Mutational analysis of a minibinder against staphylococcal immunodominant antigen B

The target was immunodominant antigen B from Staphylococcus.

Target sequence: MNQMTKVVIATSLSVGALLGATSVGAQLPTDAHAATAQKAPYYTYKGVFNYKSNNALEDKNFYQALKADNFKYEGLKVGQSTRADVEKALGKDLKKYYAKKGITYYEKNDVIIGIDDHNKLVNLTLLVDKVEHSDKAIRDHVKSGEIFDAKTTQVAFYPGNSIVIKAKGSMA

Starting binder sequence: NEIEDRLEFYFFVSSVKANRRVKDSRKKRKIKKLLRELKREYIRRIKEDPEKAKEILSEAVDELNRRIKEILSE

The predicted pose of the binder on its target:
């Protein structure tokens, strides 16, 4: 699934038409800055993120998509998806850890999920501690603990540990 | 304080990992004690020097990771 999703994203970027807003940036002049500065690629991940091998962590487009609010996990988008969407994507058997400041945190396999009192997904934390070379892969792209303000989310990268995607303005 | 919240969440994630990954009960107990002590200390430092909160968070992350690795390698 992850490889198929990456191929689709790359194909969509090449064709450009599927995303509409990014269609000309990748096809225009050889200026790589113009291409990378236009529209970040859309990145979709399905399945268990914390596998021993995970190509997303070595893919520059993964980091660009996170920084641009263009990332989905199992169809879920932080700040937009609802509890119903989470249950549809991951099932209702979510392990509750605790609640604080109006947010309830759950765990399923390789992610921690924070849902607020308005049933909105406000935190998605990808565990990466079992992915081989995740420390190096992340350090090659971002500094440890580096926080990026995307348009509607904040993303923190902790090499060898986790990637925290939080809705801006949430108490998560 | 937003940076304090991020530090607390990182330590929460680390606790989840310890519960899931560490089978040795003595090492797990040491890690849980370390989490409490370092969180308390670094939160205190952030409150004392808010202008350096991001630097202190980065130090906390690195120190926690280093100390956990030491415990796991015992």
């Amino acid at each position: 699934m992850n490889q198929m999703t990456k191929v689709v994203i790359a194909t969509s970027l090449s064709v450009g038409a599927l995303l509409g807003a990014t269609s000309v940036g990748a096809q225009l002049p050889t200026d790589a800055h113009a291409a990378t500065a236009q529209k970040a690629p859309y990145y979709t991940y399905k399945g268990v993120f914390n596998y021993k091998s995970n190509n997303a962590l070595e893919d520059k487009n993964f980091y660009q998509a996170l920084k641009a609010d263009n990332f989905k996990y199992e169809g879920l988008k932080v700040g937009q998806s609802t509890r119903a969407d989470v249950e549809k994507a991951l099932g209702k058997d979510l392990k509750k850890y605790y609640a604080k400041k109006g947010i309830t945190y759950y765990e399923k396999n390789d992610v921690i999920i924070g849902i607020d009192d308005h049933n909105k997904l406000v935190n998605l934390t990808l565990l990466v501690d079992k992915v081989e070379h995740s420390d190096k892969a992340i350090r090659d792209h971002v500094k440890s603990g580096e926080i990026f303000d995307a348009k509607t989310t904040q993303v923190a990268f902790y090499p060898g540990n986790s990637i925290v995607i939080k809705a801006k303005g949430s108490m998560a | 304080n937003e940076i304090e919240d991020r530090l607390e969440f990182y330590f929460f994630v680390s606790s989840v990992k310890a519960n899931r990954r560490v089978k040795d009960s003595r090492k797990k107990r040491k890690i849980k004690k370390l989490l409490r002590e370092l969180k308390r200390e670094y939160i205190r430092r952030i409150k004392e020097d808010p202008e350096k909160a991001k630097e202190i968070l980065s130090e906390a992350v690195d120190e926690l990771n280093r100390r956990i690795k030491e415990i796991l390698s015992e």

All structures and binding outcomes described here were predicted computationally, and none was measured.

In round 1, the mutation Y10F in the binder's first helix left predicted binding about the same. Y10 had rested against target Y158 and N161 and hydrogen-bonded to N161. Phenylalanine kept the packing without that bond, while binder S14 and K17 formed their own hydrogen bonds to N161. The hydroxyl therefore appeared dispensable, and the starting design remained the parent.

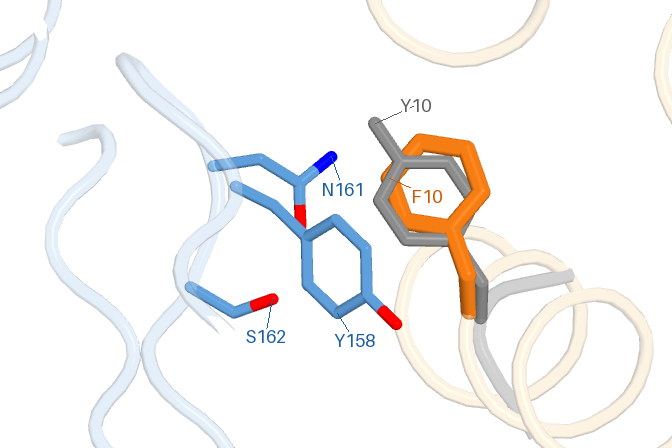
Y10F beside target Y158, N161 and S162, with the old side chain in gray, the new one in orange and target residues in blue. The close-ups each come from a single predicted structure, whose polar contacts are dashed; only those that persist from model to model count as bonds in the text.

Round 2 tested F9L, one position earlier, and predicted affinity was lower. The phenyl ring had spanned the target strand residues Y105, N123, T125 and V164, of which leucine reached only V164. A smaller, branched side chain probably could not cover this surface as a flat ring did. The mutation was discarded.

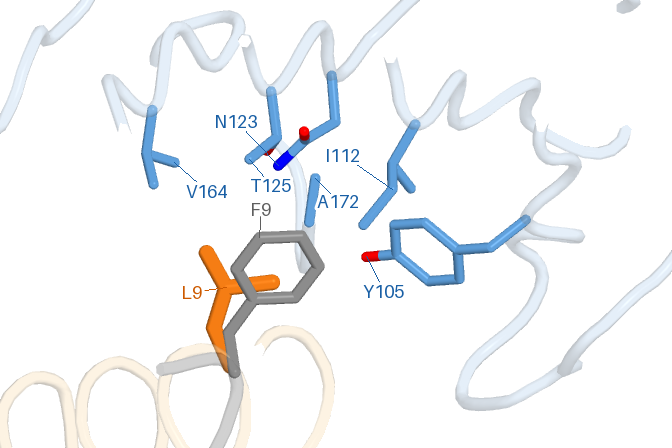
F9L among target Y105, N123, T125 and V164.

Round 3 combined F12L and V16M, a turn apart on helix 1, and the pair underperformed the parent in silico. Leucine retained contact with target Y97 and Y98 but gave up Y105 and I112. Methionine kept the valine's contacts with target Y97 and I112 and added E107. Reduced coverage at position 12 was a plausible cause, but the mutations were not tested separately. Neither was kept.

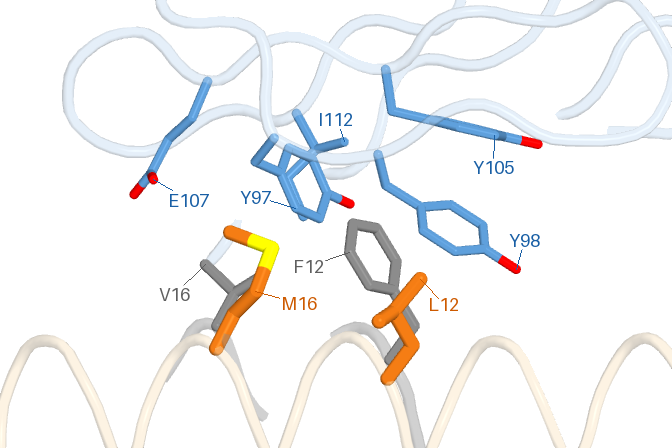
F12L and V16M with target Y97, Y98, Y105, E107 and I112.

With V13Y in round 4, the modelled interaction became much weaker. V13 sat in the middle of the binding face of helix 1, against target I112. Tyrosine also reached target L127, but binder F9 lost target N123 and V164, and binder F12 lost target Y105. The bulky ring seemed to gain its contact by unseating its neighbors, and valine was retained.

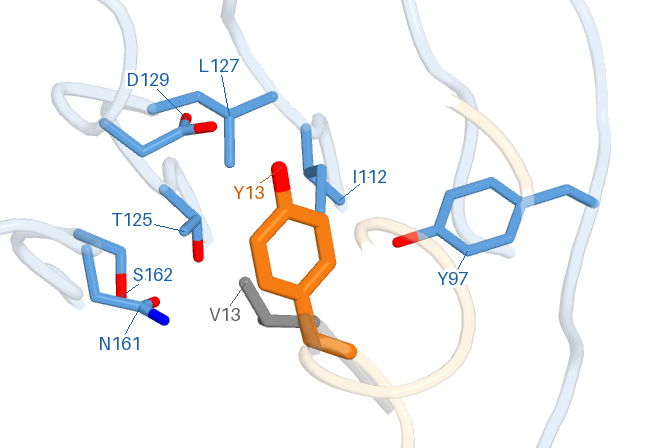
V13Y near target I112, T125, L127 and D129.

Round 5 introduced F9Y, F12L and S15Y, which together finished level with the parent in the prediction. Y9 preserved the ring's packing and added hydrogen bonds to target N123 and T125. L12 touched target Y98 and Y105 but lost Y97 and I112, and position 15 made no lasting contact as either residue. A gain at one site may have offset a loss at another. The parent was unchanged.

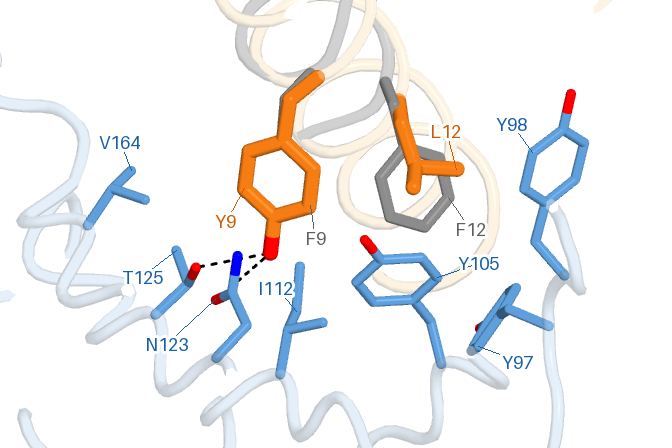
F9Y and F12L with target Y97, Y98, Y105, N123 and T125.

In round 6, Y10M gave stronger predicted binding. Methionine stayed against target Y158 and released N161, which instead hydrogen-bonded to binder S14 and, through its backbone, to binder K17. K17 also formed a salt bridge with target D129, while binder D5 lost its bridge to target K101. A flexible side chain may have let the neighboring polar groups settle, although similar bonds had appeared earlier without benefit. This design became the parent.

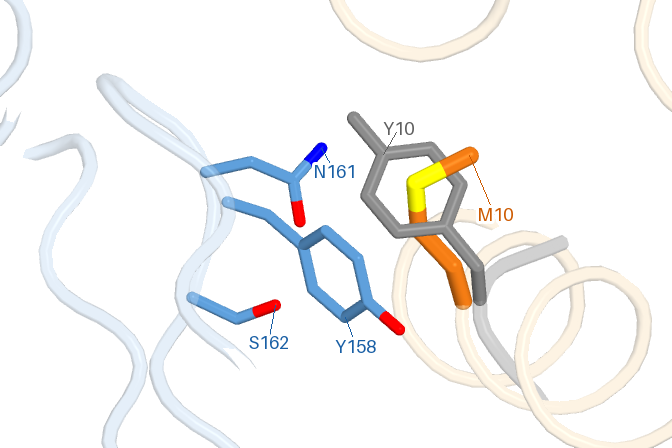
Y10M beside target Y158, N161 and S162.

Round 7 examined F9Y alone, and predicted affinity was essentially unchanged. The ring still lay against target Y105, T125 and V164, while packing with N123 gave way to hydrogen bonds with N123 and T125. A hydroxyl must shed water to enter an interface, so the new bonds may only have repaid that cost. The mutation was not adopted in this round.

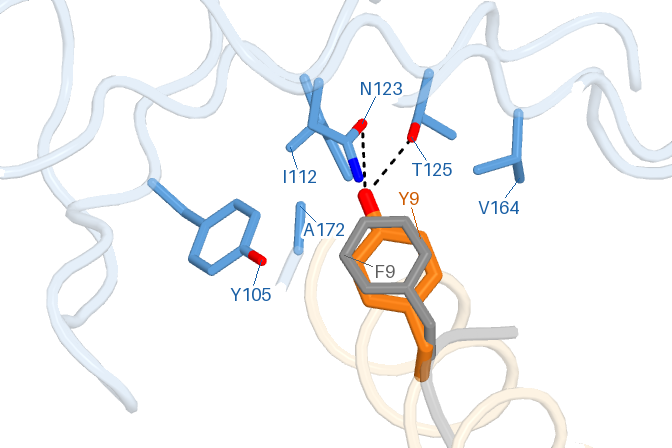
F9Y among target Y105, N123, T125 and V164.

Round 8 paired N19D in helix 1 with S73A in helix 3, and the design came out ahead in the prediction. N19 had only grazed target Y97, whereas aspartate settled against it. Position 73 had no persistent target contact before or after, although alanine generally stabilizes a helix better than serine. Either mutation could have been responsible, and both passed into the new parent.

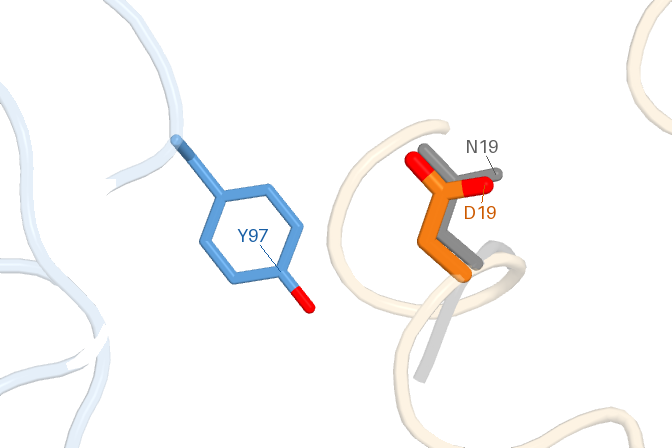
N19D next to target Y97.

In round 9, S58R in helix 3 made no appreciable difference to predicted binding. Serine had both touched and hydrogen-bonded to target S144, and arginine kept the contact without the bond. The salt bridge from binder D5 to target K101 also returned. The bond to S144 appeared to matter little, and the parent kept its serine.

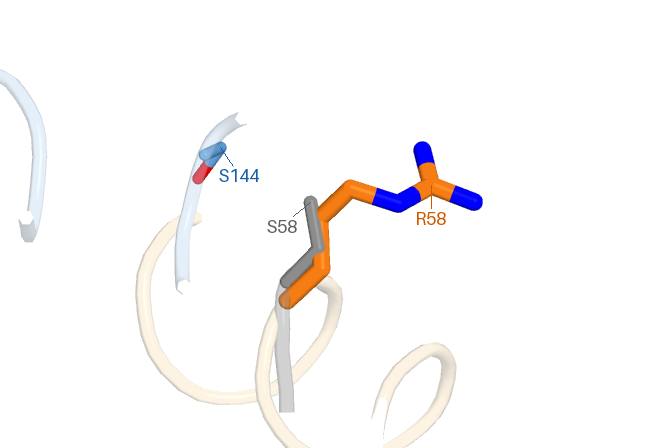
S58R next to target S144.

Round 10 brought together F9Y, M10Y and I46M, and this variant came out behind in the prediction. Y9 hydrogen-bonded to target N123 and T125, and Y10 to target N161, while position 46 in helix 2 remained without stable target contact. Binder K17, however, lost its links to target D129 and the N161 backbone, and binder V13 lost target T125. The contacts did not single out a responsible mutation, and the combination was dropped.

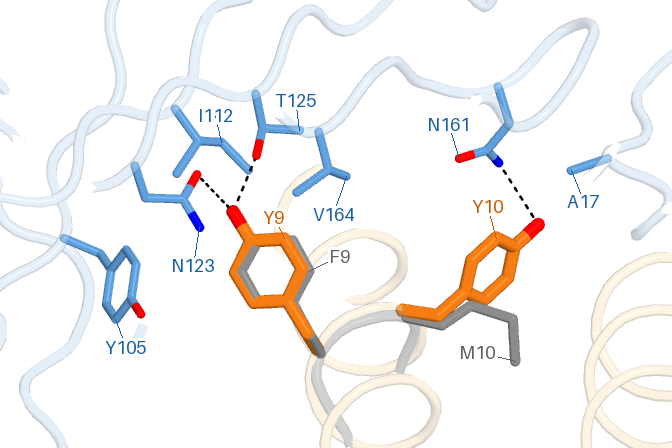
F9Y and M10Y with target Y105, N123, T125 and N161, with the old binder superimposed on the new pose.

Predicted affinity was far lower with D19E and R21Y, the mutations of round 11. The longer glutamate no longer rested on target Y97. Tyrosine at position 21 stayed against target K130 but could not replace the arginine's salt bridges to the target loop residues D110 and D129, and the binder shifted on the target. Losing this charge pairing was a likely cause, though D19E may have contributed. Both mutations were rejected.

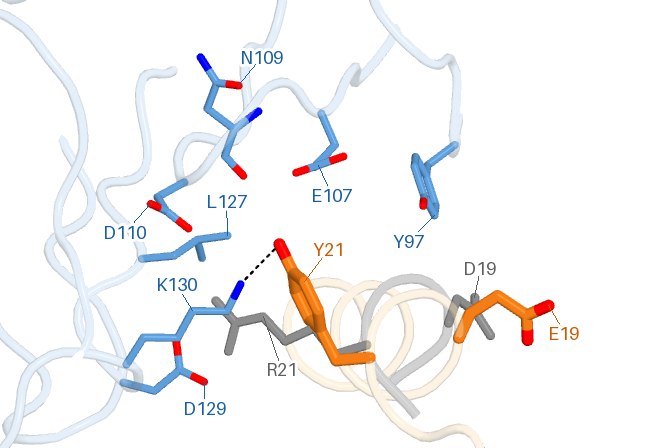
D19E and R21Y with target Y97, D110, D129 and K130.

Round 12 tested R21Q with N65I, and predicted binding was much weaker. Neutral glutamine offered a hydrogen bond to target D129 in place of the arginine's salt bridges. In helix 3, isoleucine removed the hydrogen bonds that N65 had made to target N161 and the backbone of P159. The binder adopted a different pose, suggesting that one or both polar sites had helped to orient it. The parent was retained.

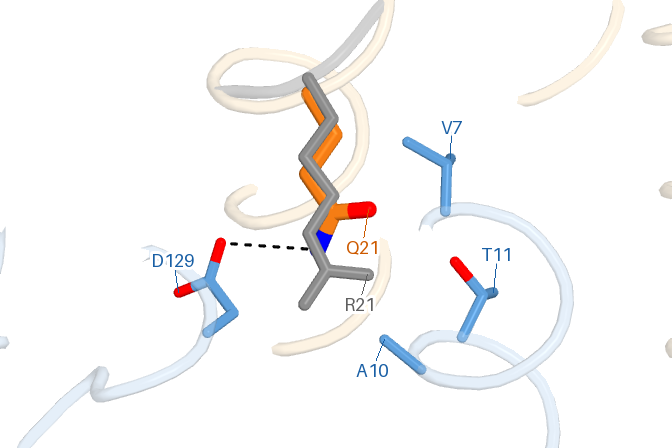
R21Q with target V7, A10, T11 and D129, with the old binder superimposed on the new pose.

Round 13 combined F9Y, M10Y and S14N, and the design outperformed the parent in silico. Y9 hydrogen-bonded to target N123 and T125, while Y10 and N14 both bonded to target N161, as S14 had done. Binder K17 let go of N161, binder F12 regained target I112, and binder R20 gained a salt bridge to target D110. The same tyrosines had been present in round 10, so the difference lay in adding S14N, omitting I46M, or both. Asparagine may reach N161 more comfortably than serine when Y10 is alongside. All three mutations were carried forward.

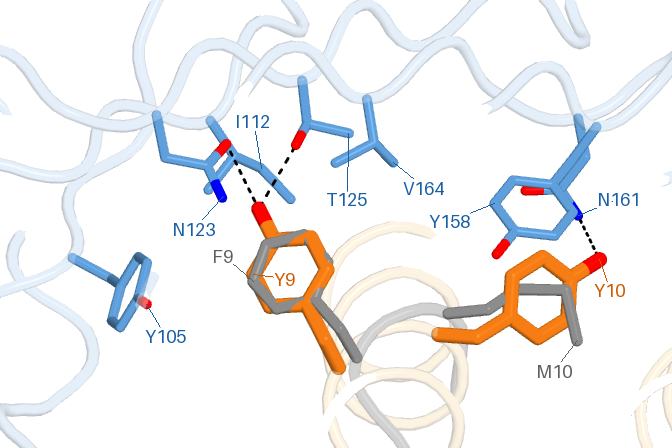
F9Y and M10Y with target Y105, N123, T125, Y158 and N161.

In round 14, D5E near the start of helix 1 left the modelled interaction about as strong as before. Aspartate had only brushed target M171, and glutamate found no consistent partner. This edge position seemed to contribute little with either acid, and D5 was kept.

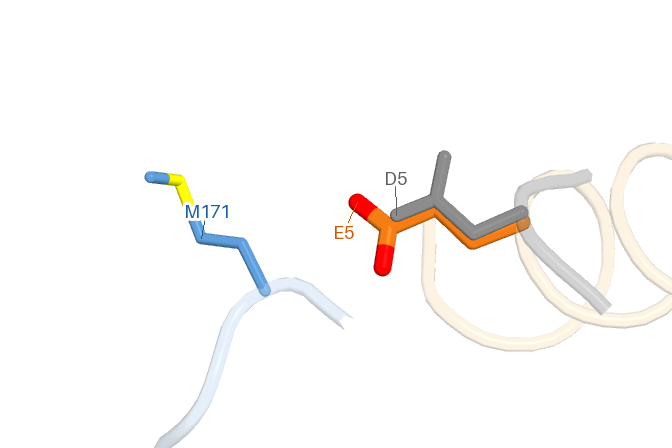
D5E near target M171.

Round 15 introduced R20Y and R21S, and the variant fell far behind in the prediction. R20 had formed salt bridges with target E107 and D110, whereas tyrosine merely lay against D110. Serine at position 21 lost the bridges to target D110 and D129 and scarcely reached the surface. Binder V13, K17 and V61 lost contacts as well. The acidic patch appeared to need positive partners, although the share of each arginine was unresolved. Neither mutation was kept.

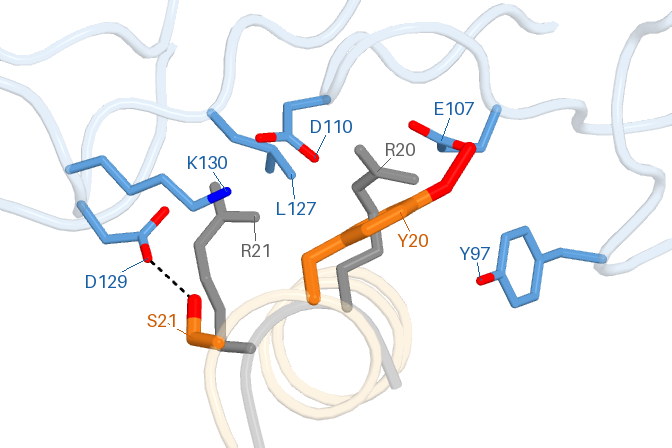
R20Y and R21S with target E107, D110, D129 and K130.

Round 16 reversed a charge in helix 1 with K17E, and predicted affinity held roughly steady. Glutamate kept the lysine's packing against target L127 and D129, but the salt bridge to D129 became a close approach of like charges. A new hydrogen bond to target N161, and added packing of binder R21 against D129, may have compensated. The lysine's salt bridge thus seemed dispensable, and the parent stood.

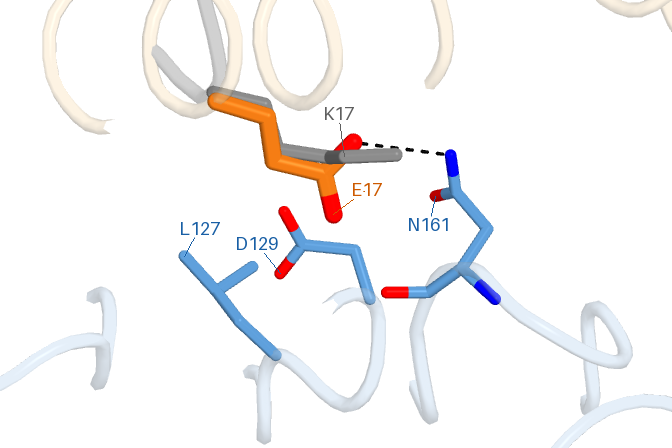
K17E beside target L127, D129 and N161.

The best design overall was that of round 13, with a confidently modelled interface and far stronger predicted binding than the starting binder. It differed from the start by F9Y, S14N, N19D and S73A, position 10 having returned to tyrosine.

Final binder sequence: NEIEDRLEYYFFVNSVKADRRVKDSRKKRKIKKLLRELKREYIRRIKEDPEKAKEILSEAVDELNRRIKEILAE

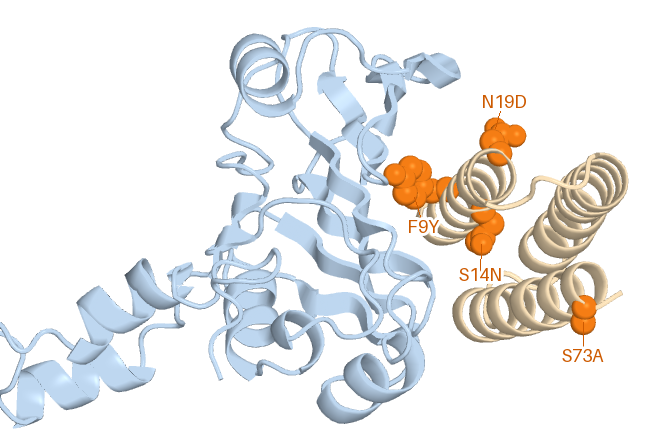
The final complex, with the target in pale blue, the binder in pale orange and side chains that differ from the start as orange spheres.

Taken together, the predictions favored a helix that laid aromatic and compact hydrophobic side chains across the target's strands. Binder position 9 needed a ring over target Y105, T125 and V164, with phenylalanine and tyrosine serving about equally. Valine suited position 13, against target I112. Binder F12 and V16 covered the surface around target Y97 and I112, although they were varied only in combinations. Position 10 accepted tyrosine, phenylalanine or methionine against target Y158, and the preferred residue appeared to depend on the rest of the sequence. The best design also hydrogen-bonded through N14 to target N161 and through D19 to target Y97, but neither contribution was isolated.

Beside this core, the predictions favored arginines at binder positions 20 and 21, facing target E107, D110 and D129. Every variant lacking R21 had much weaker predicted binding, though each carried a second mutation. Binder positions 5, 17 and 58 tolerated the substitutions tried. The changes to avoid were removing the ring at position 9, placing a bulky ring at position 13, and stripping away the arginines opposite the target's acidic patch.